# Designing a minibinder against a DUF1027 protein

The target was a DUF1027 domain-containing protein from Jeotgalicoccus.

Target sequence: MITIDHMNFELVENYRDAFDEKVFIEKYSELLNKYDYIVGDVGYEKLRLAGFYKNSKRKVEPDKRVNAIEEYLNEYCNFGCAYFILRKVSKQELKEQAEKSVPEPTEEVNEEAGS

Starting binder sequence: NNLSEGEREEIRKEVRKIIKSLYRIDRRLMALAESLGDGEETKEIKQKTKEASDVVDLTILKLDDILDEVYKMAQ

The two are predicted to dock like this:
Amino acid sequence: MITIDHMNFELVENYRDAFDEKVFIEKYSELLNKYDYIVGDVGYEKLRLAGFYKNSKRKVEPDKRVNAIEEYLNEYCNFGCAYFILRKVSKQELKEQAEKSVPEPTEEVNEEAGS
Amino acid sequence: NNLSEGEREEIRKEVRKIIKSLYRIDRRLMALAESLGDGEETKEIKQKTKEASDVVDLTILKLDDILDEVYKMAQ
């Protein structure tokens, strides 16, 4: 979990160890705050950041949706490049995930029907 | 007066062309930086080339923001 300006990010892909938290924080721009995903590519010892919206986001450019990341990387990140993908995780999402770790699933899964 | 839908689409098309050109310029800047090698004689020029690429990167982010703004005008 990476935190910047009260935002939380989950590293969902890290191809060739591209992700360096200190470099990411240094390169971060508040222009990226609005996006749901951040893609970083590393070439020639330099990090570049791009933002993408989740696929369900309405009224956004098709090439700025998360399903366009592969095409973005293909055009830009040739063989030998390194990249990472971060997903923004809301505080509400983190809270909901913590609530699901309560042992209710044990009761629902198999033990109560037999025992 | 608000721009027409056709005028908004023309602006978005032009901004996308500029963004695509900036990505190509950025690739050339990074290739230039790589070609300078790691020698002491070219160290500062290499650093300045990378800094120029950083400015291009920020400019692309600003242009993406313009695309979003123009898209919102269709509301």
């Amino acid at each position: 979990m990476i935190t910047i300006d009260h935002m939380n990010f989950e590293l969902v892909e890290n191809y060739r160890d591209a992700f360096d938290e200190k470099v990411f924080i240094e390169k971060y721009s508040e222009l990226l705050n609005k996006y749901d995903y951040i893609v970083g590519d590393v070439g020639y010892e330099k990090l570049r950041l791009a933002g993408f919206y989740k696929n369900s986001k309405r009224k956004v450019e098709p090439d700025k949706r998360v399903n366009a990341i592969e095409e973005y990387l293909n055009e830009y990140c040739n063989f030998g490049c390194a990249y990472f993908i971060l997903r923004k995780v809301s505080k509400q999402e983190l809270k909901e995930q913590a609530e699901k770790s309560v042992p209710e699933p044990t009761e629902e899964v198999n033990e109560e029907a037999g025992s | 007066n608000n721009l027409s839908e056709g005028e908004r689409e023309e602006i978005r098309k032009e901004v996308r062309k500029i963004i695509k050109s900036l990505y190509r310029i950025d690739r050339r800047l990074m290739a230039l930086a790589e070609s300078l090698g790691d020698g002491e004689e070219t160290k500062e020029i290499k650093q300045k080339t990378k800094e120029a690429s950083d400015v291009v990167d920020l400019t692309i982010l600003k242009l993406d923001d313009i695309l979003d703004e123009v898209y919102k005008m269709a509301q």

Nothing was measured in a laboratory: every structure and outcome here is a computed prediction.

## The surface around target Lys46 and Arg48

There was reason to expect that Arg16Ala + Lys20Glu + Lys50Phe + Ser53Glu would make binding much weaker than in the starting design, which remained the incumbent (the best design so far). Binder Arg16 and Lys50 had formed salt bridges with target Glu61 and Glu45, and both were lost, as was the light touch of binder Lys20 on target Glu75. Phe50 lay against target Lys46, but that lysine lost its hydrogen bond from binder Ser53 and its salt bridge with binder Asp57. The combined loss of polar partners may explain the drop.

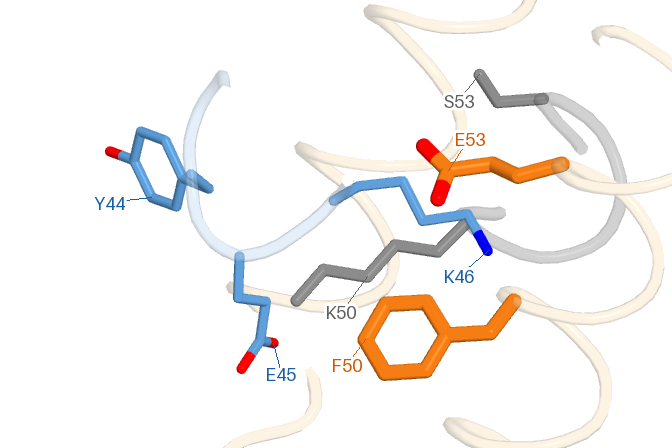
Lys50Phe and Ser53Glu near target Tyr44, Glu45 and Lys46, with old side chains gray, new ones orange and target residues blue. In every panel, a dashed line is a polar contact in that particular model; a bond that most other predictions lack is treated as absent in the text.

With Lys20Arg + Tyr23Ile + Arg27Glu + Asp54Asn in place, the binder was predicted to underperform the incumbent. Tyr23, on binder helix 1, had rested against target Arg48, Tyr72 and Tyr76, whereas the smaller isoleucine reached only Tyr76. On helix 2, neutral Asn54 replaced salt bridges to target Lys27 and Lys46 with a hydrogen bond to Lys27. Positions 20 and 27 made only marginal contact. Lost aromatic surface and lost charge were both plausible causes.

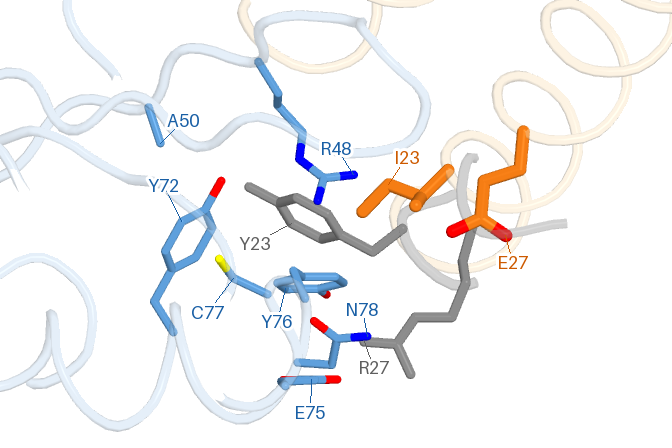
Tyr23Ile and Arg27Glu near target Arg48, Tyr72, Glu75 and Tyr76.

The mutant Glu5Lys + Met30Ile + Thr49Val + Lys50Leu was predicted to associate with the target more readily, and it became the incumbent. Positions 5 and 49 had no lasting target contact. Ile30 stayed against target Lys46, while Leu50 gave up the salt bridge to target Glu45 and only brushed Tyr44 and Lys46. Target Tyr44 lost its contact with position 30 but gained contact with binder Ala33 and a hydrogen bond from the binder's own Lys46. The helices may have settled better around this tyrosine, though no single substitution could be credited.

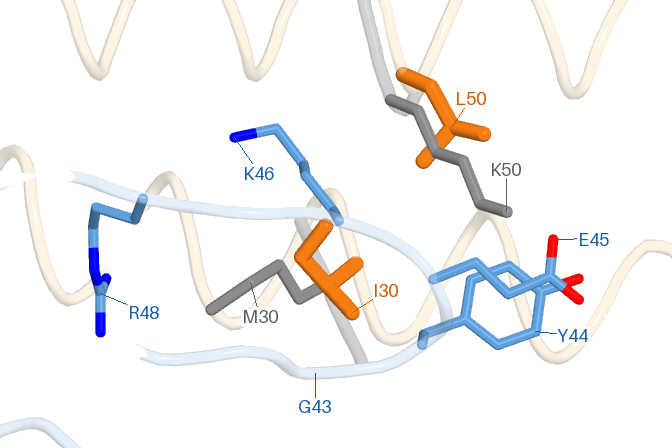
Met30Ile and Lys50Leu near target Tyr44, Glu45 and Lys46.

## Helix 2 and its neighbors

Tyr23Ser + Asp54Ser + Leu61Ile + Gln75Arg was expected to weaken binding greatly. Serine at position 23 abandoned the patch formed by target Arg48, Tyr72 and Tyr76. Ser54 could hydrogen-bond to target Lys27 but offered no charge for salt bridges. Ile61 still met target Leu31 and Leu32, and Arg75, at the binder's tip, leaned on target Lys59. The contacts therefore pointed again toward positions 23 and 54, without separating them.

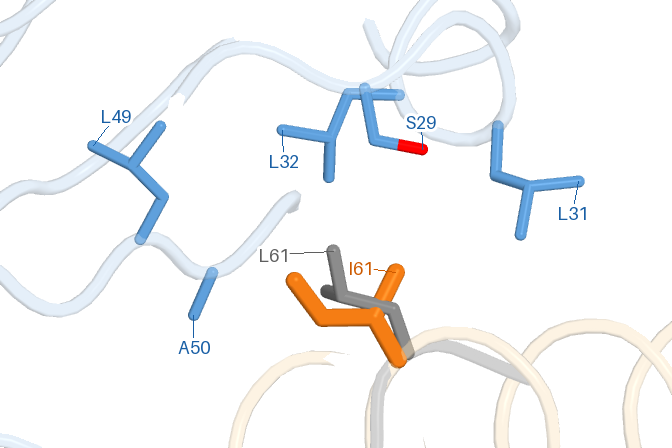
Leu61Ile near target Ser29, Leu31, Leu32 and Leu49.

With Asp68Glu, the binder roughly matched the incumbent in predicted binding, and the substitution was not kept. Binder Asp68 had a salt bridge to target Lys34 and a hydrogen bond to target Tyr53. The longer glutamate lost both and simply lay against Tyr53, suggesting that those polar links contributed little net benefit.

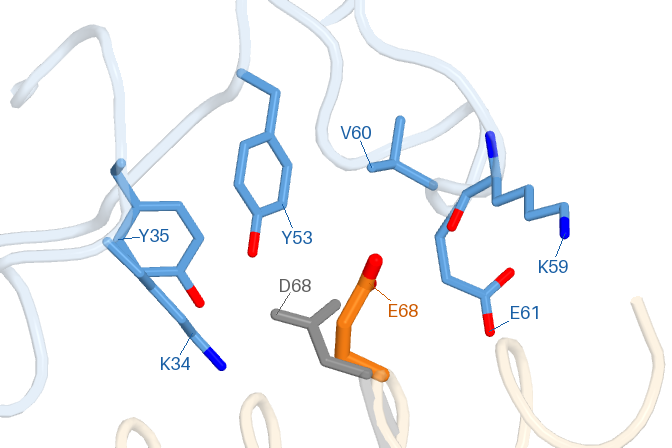
Asp68Glu near target Lys34, Tyr35 and Tyr53.

The Leu67Ala mutant was modelled as associating more readily, and it became the new incumbent. Leucine and alanine alike only grazed target Glu61, so the differences lay elsewhere. Binder Arg12, Leu50 and Asp57 gained close contact with target Glu61, Lys46 and Lys27, respectively, while binder Arg16 lost a salt bridge to target Asp63 and binder Ser53 eased away from target Lys46. Trimming this side chain may have let the helices sit slightly differently.

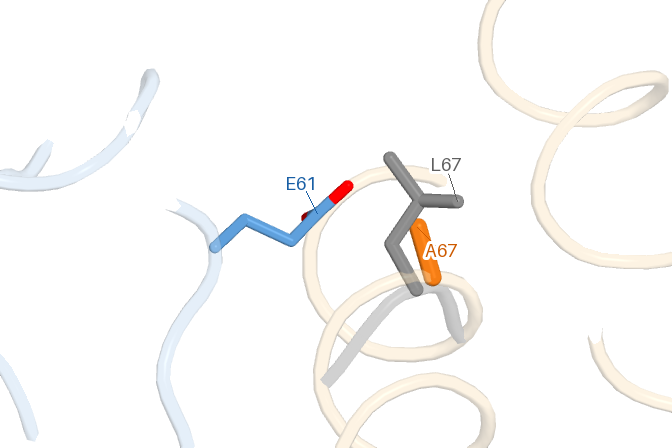
Leu67Ala beside target Glu61.

There was reason to expect that Ser35Ala would make binding neither stronger nor weaker, and it was set aside. Alanine generally suits helices better than serine, but neither residue at this helix 1 position had steady contact with the target.

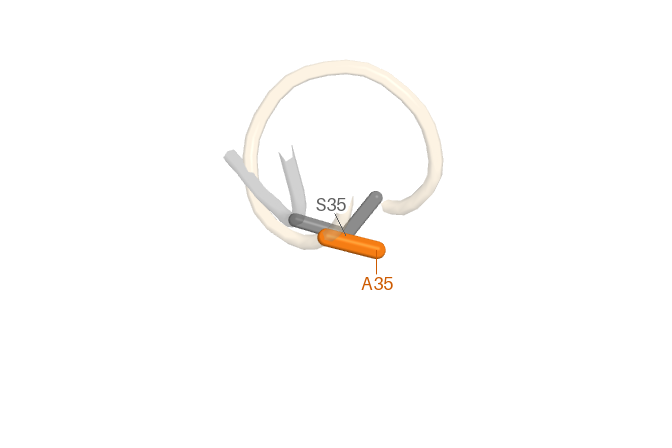
Ser35Ala, with no target residue close enough to be drawn.

Carrying Arg16Asn + Ala33Tyr + Ser53Trp + Asp64Ile, the binder fell far below the incumbent in the predictions. Ala33 had fitted against target Tyr44, and Ser53 had hydrogen-bonded to target Lys46. Tyr33 only skimmed target Glu45, while Trp53 touched Lys46 without that bond, so bulk may have disturbed a close fit. Asn16 reduced the salt bridge with target Glu61 to a hydrogen bond, and Ile64 removed the one with target Lys64.

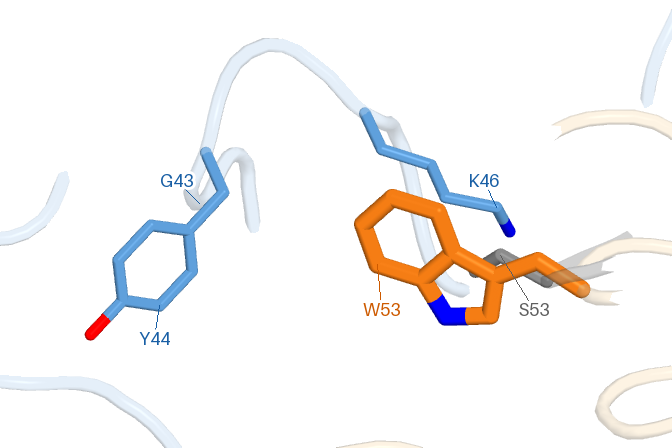
Ser53Trp near target Gly43, Tyr44 and Lys46.

## The leucine patch and the adjoining strand

The Arg16Asn + Leu61Phe mutant was predicted to associate less readily than the incumbent. Asn16 again made only a hydrogen bond to target Glu61. Phe61 extended beyond target Leu31 and Leu32 to Ser29 and Leu49, yet binder Lys20 lost its salt bridge to target Glu75 and binder Tyr23 its hydrogen bond to target Tyr72. A larger ring may have gained local contact at the expense of the overall fit.

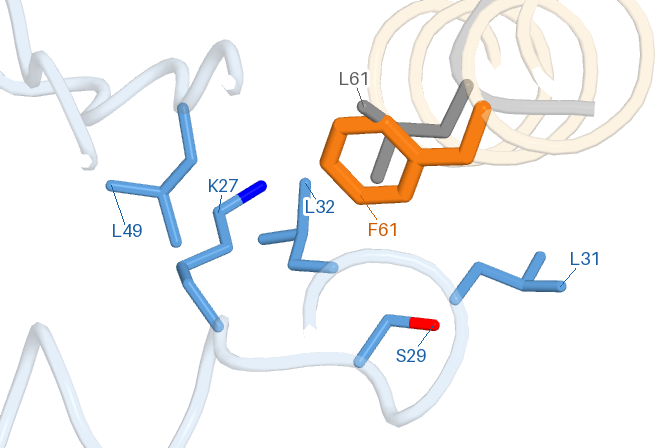
Leu61Phe near target Ser29, Leu31, Leu32 and Leu49.

Weaker binding was expected from Glu34Asp + Asp57His. Asp34 preserved the contact with target Tyr44. Binder Asp57 had formed salt bridges with target Lys27 and Lys46, whereas histidine lay along the target strand at Arg48 and Leu49 and hydrogen-bonded to the Leu49 backbone. That bond probably could not make up for losing a negative charge among basic residues.

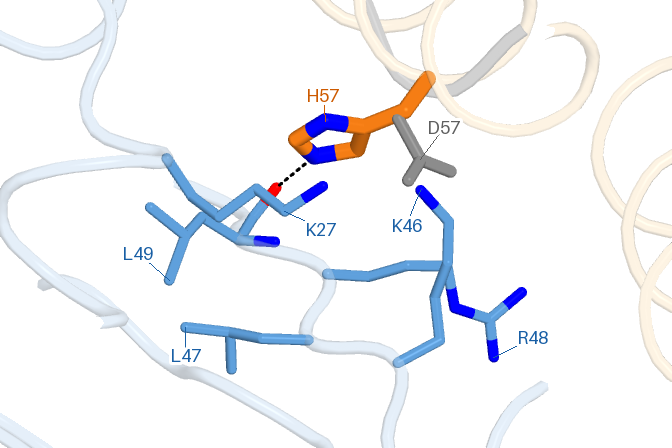
Asp57His near target Lys27, Lys46, Arg48 and Leu49.

With Ser53Asp + Leu61Thr in place, the binder was predicted to underperform the incumbent by a wide margin. The contacts did not explain this: Asp53 gained a salt bridge with target Lys46, and Thr61 still touched target Leu31 and Leu32. Threonine is smaller and more polar than leucine and may have covered that oily patch poorly, or another acid beside binder Asp54 and Asp57 may have been unfavorable.

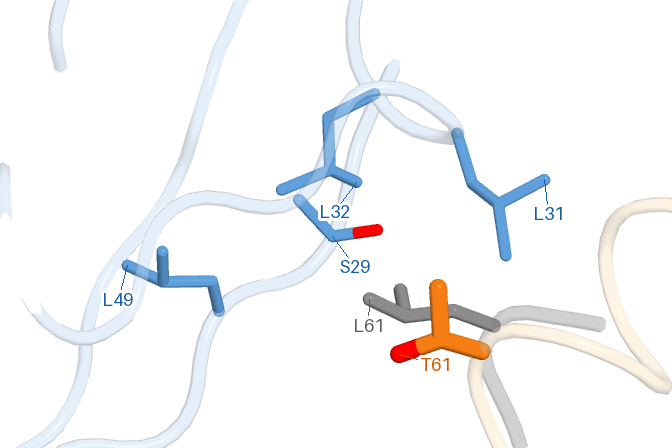
Leu61Thr near target Leu31, Leu32 and Leu49.

The Gln47Arg mutant associated about as readily as the incumbent in the model and was not carried forward. Neither side chain at this helix 2 position engaged the target, and the loss of contact between binder Leu50 and target Lys46 had no evident cost.

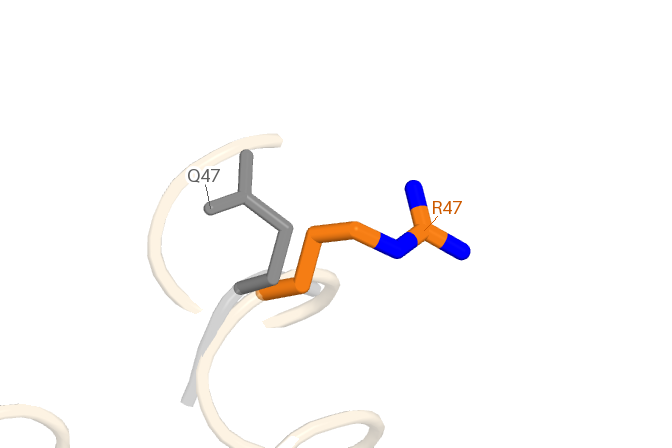
Gln47Arg, with no target residue within drawing distance.

## The aromatic contacts and the interface rim

There was reason to expect much weaker binding from Tyr23Trp + Leu50Lys + Leu61Met + Tyr71Phe. Trp23 still met target Tyr72 and Tyr76 but lost both the contact with Arg48 and the hydrogen bond to Tyr72. Lys50 left the target, and binder Lys46 let go of target Tyr44. Met61 shifted from target Leu31 toward Leu49, while Phe71 kept the tyrosine's contacts. Several modest misfits may have added up.

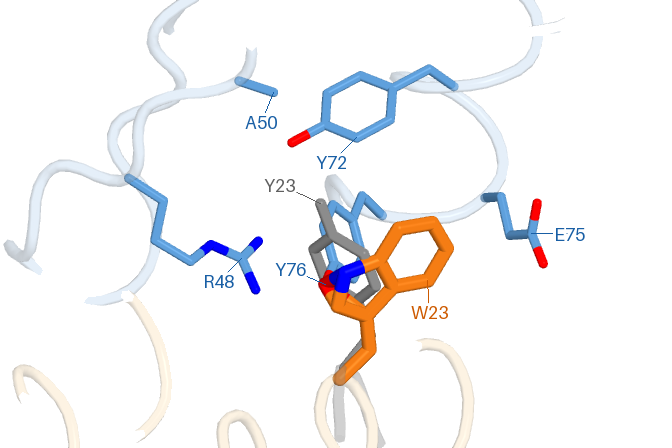
Tyr23Trp near target Arg48, Tyr72 and Tyr76.

With Tyr71Leu alone, the binder was predicted to fall short of the incumbent. Near the end of helix 2, the tyrosine had spanned the target loop at Lys59, Val60 and Glu61, whereas leucine reached only Val60. Contacts shifted elsewhere too, including loss of the salt bridge between binder Asp57 and target Lys27. A broad, flat ring appeared to suit this loop better than a branched aliphatic group.

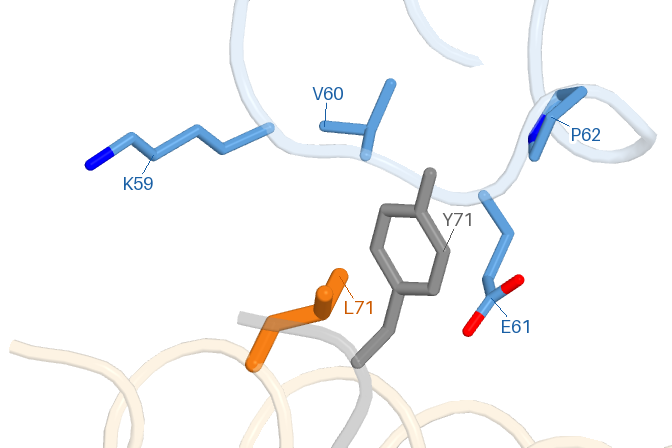
Tyr71Leu near target Lys59, Val60, Glu61 and Pro62.

The Asp65Val mutant was predicted to associate about as readily as the incumbent, which stayed in place. Valine gave up the salt bridge to target Lys34 and made only glancing contact with it and Leu31, while binder Arg27 gained a hydrogen bond to the backbone of target Tyr76. As with Asp68Glu, an ion pair with Lys34 seemed dispensable.

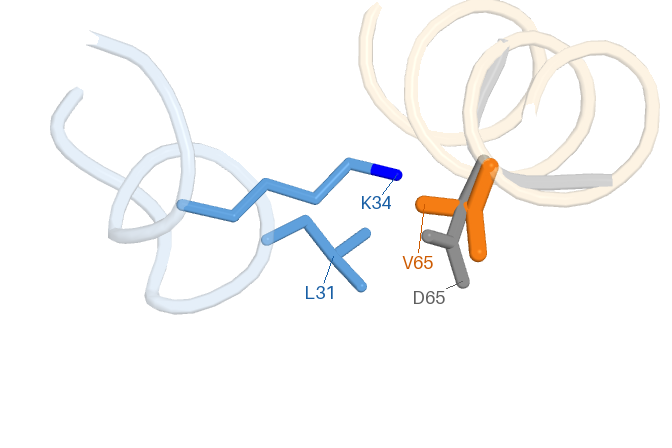
Asp65Val near target Leu31 and Lys34.

Arg16Ile was expected to leave binding essentially unchanged, and it was not adopted. Isoleucine only brushed target Glu61, where arginine had formed a salt bridge, and the pairing of binder Lys20 with target Glu75 also disappeared. Binder Arg12 still paired with Glu61, perhaps making Arg16 redundant. This suggested that the earlier mutants altering Arg16 had suffered mainly from their other substitutions, although alanine and asparagine were never tested alone.

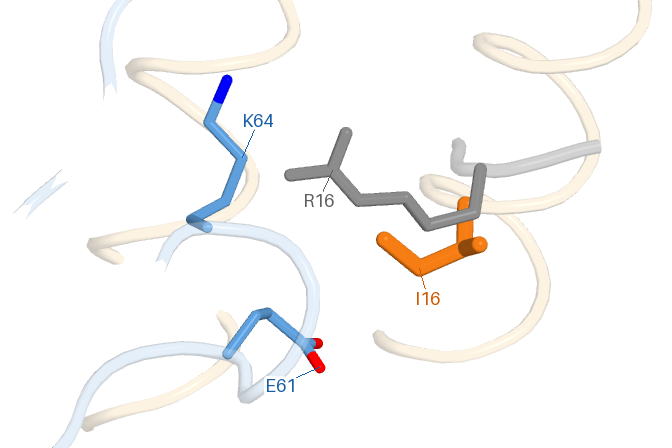
Arg16Ile near target Glu61 and Lys64.

With Asp65Glu + Tyr71Lys, the binder underperformed the incumbent in predicted binding. Glu65 lost the salt bridge to target Lys34, a loss that valine had tolerated. Lys71 touched target Lys59 and Val60 but not Glu61, and it put a positive charge beside a lysine. Removal of the ring was the likelier cause, in keeping with Tyr71Leu.

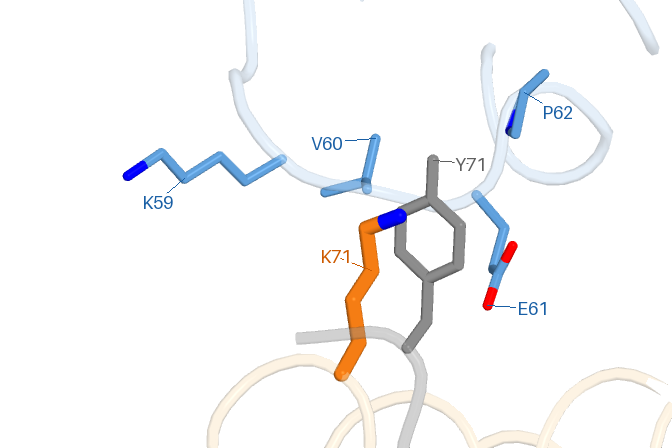
Tyr71Lys near target Lys59, Val60 and Glu61.

## The basic cluster and target Tyr44

The mutant Arg12His + Asp26Met + Arg27Met + Asp57Tyr was modelled as associating less readily. Met26 lay against target Arg48 where aspartate had formed a salt bridge. Tyr57 contacted target Lys27, Arg48 and Leu49 and hydrogen-bonded to the Lys27 backbone, but could not pair with the lysines' charges. His12 kept only a hydrogen bond to target Glu61, and Met27 met target Tyr44 while binder Lys46 lost hold of it. As with Asp57His, added surface seemed a poor exchange for charge.

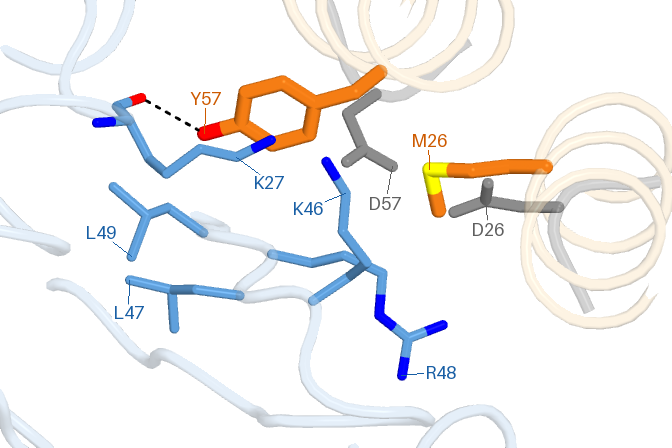
Asp57Tyr and Asp26Met near target Lys27, Lys46, Arg48 and Leu49.

There was reason to expect that Arg8Tyr + Ile30Val would strengthen binding, and this mutant became the incumbent. Position 8 had no persistent target contact, and Val30 met target Tyr44 and Lys46 just as isoleucine had in the preceding incumbent. Binder Ser53 moved against target Lys46 as binder Leu50 lost that contact. These small shifts did not explain the gain or show which substitution produced it.

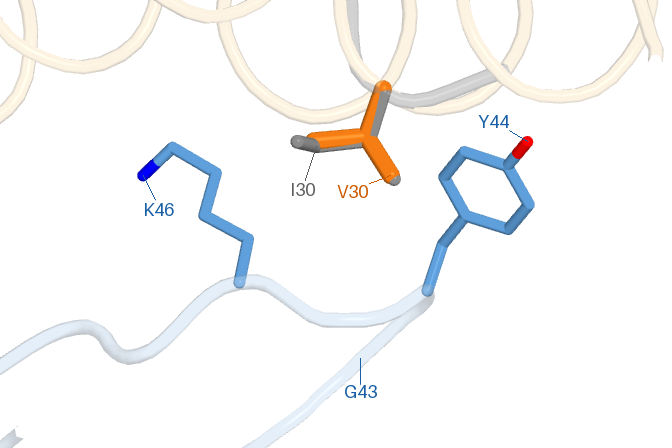
Ile30Val near target Gly43, Tyr44 and Lys46.

## What the target wants from a binder

The best design overall carried Glu5Lys + Arg8Tyr + Met30Val + Thr49Val + Lys50Leu + Leu67Ala. It was predicted to bind far better than the starting design, with a confidently modelled interface.

Final binder sequence: NNLSKGEYEEIRKEVRKIIKSLYRIDRRLVALAESLGDGEETKEIKQKVLEASDVVDLTILKLDDIADEVYKMAQ

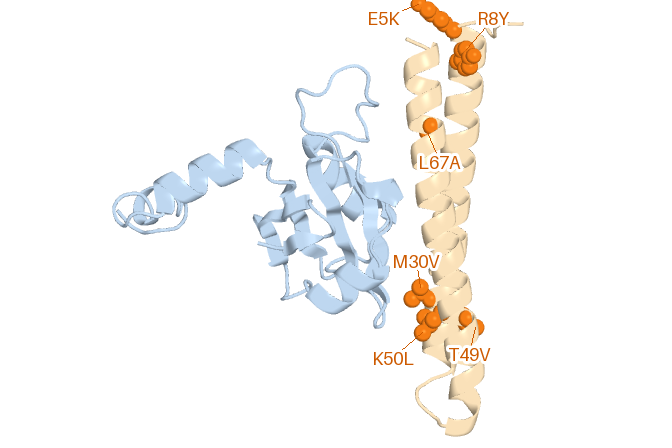
The final complex, with the target pale blue, the binder pale orange and side chains that differ from the start shown as orange spheres.

The predictions favored acids at binder positions 26, 54 and 57, facing target Lys27, Lys46 and Arg48. They also favored Tyr23 against target Arg48, Tyr72 and Tyr76, Leu61 against target Leu31 and Leu32, and a ring at position 71 across target Lys59, Val60 and Glu61. Of these preferences, only the one at position 71 was tested by a single substitution; the others were inferred from combined mutants.

Around target Tyr44 and Lys46, the favored designs had compact side chains at binder positions 30, 33 and 53 (valine, alanine and serine), together with leucine at 50. Alanine was preferred over leucine at binder position 67. Salt bridges from binder positions 16, 65 and 68 could each be given up with little predicted effect.

The predictions argued against neutralizing the central acids, enlarging Ser53 or Ala33, and replacing Tyr23 or Leu61, even with chemically similar residues. Overall, they favored keeping these central contacts while making small adjustments around them.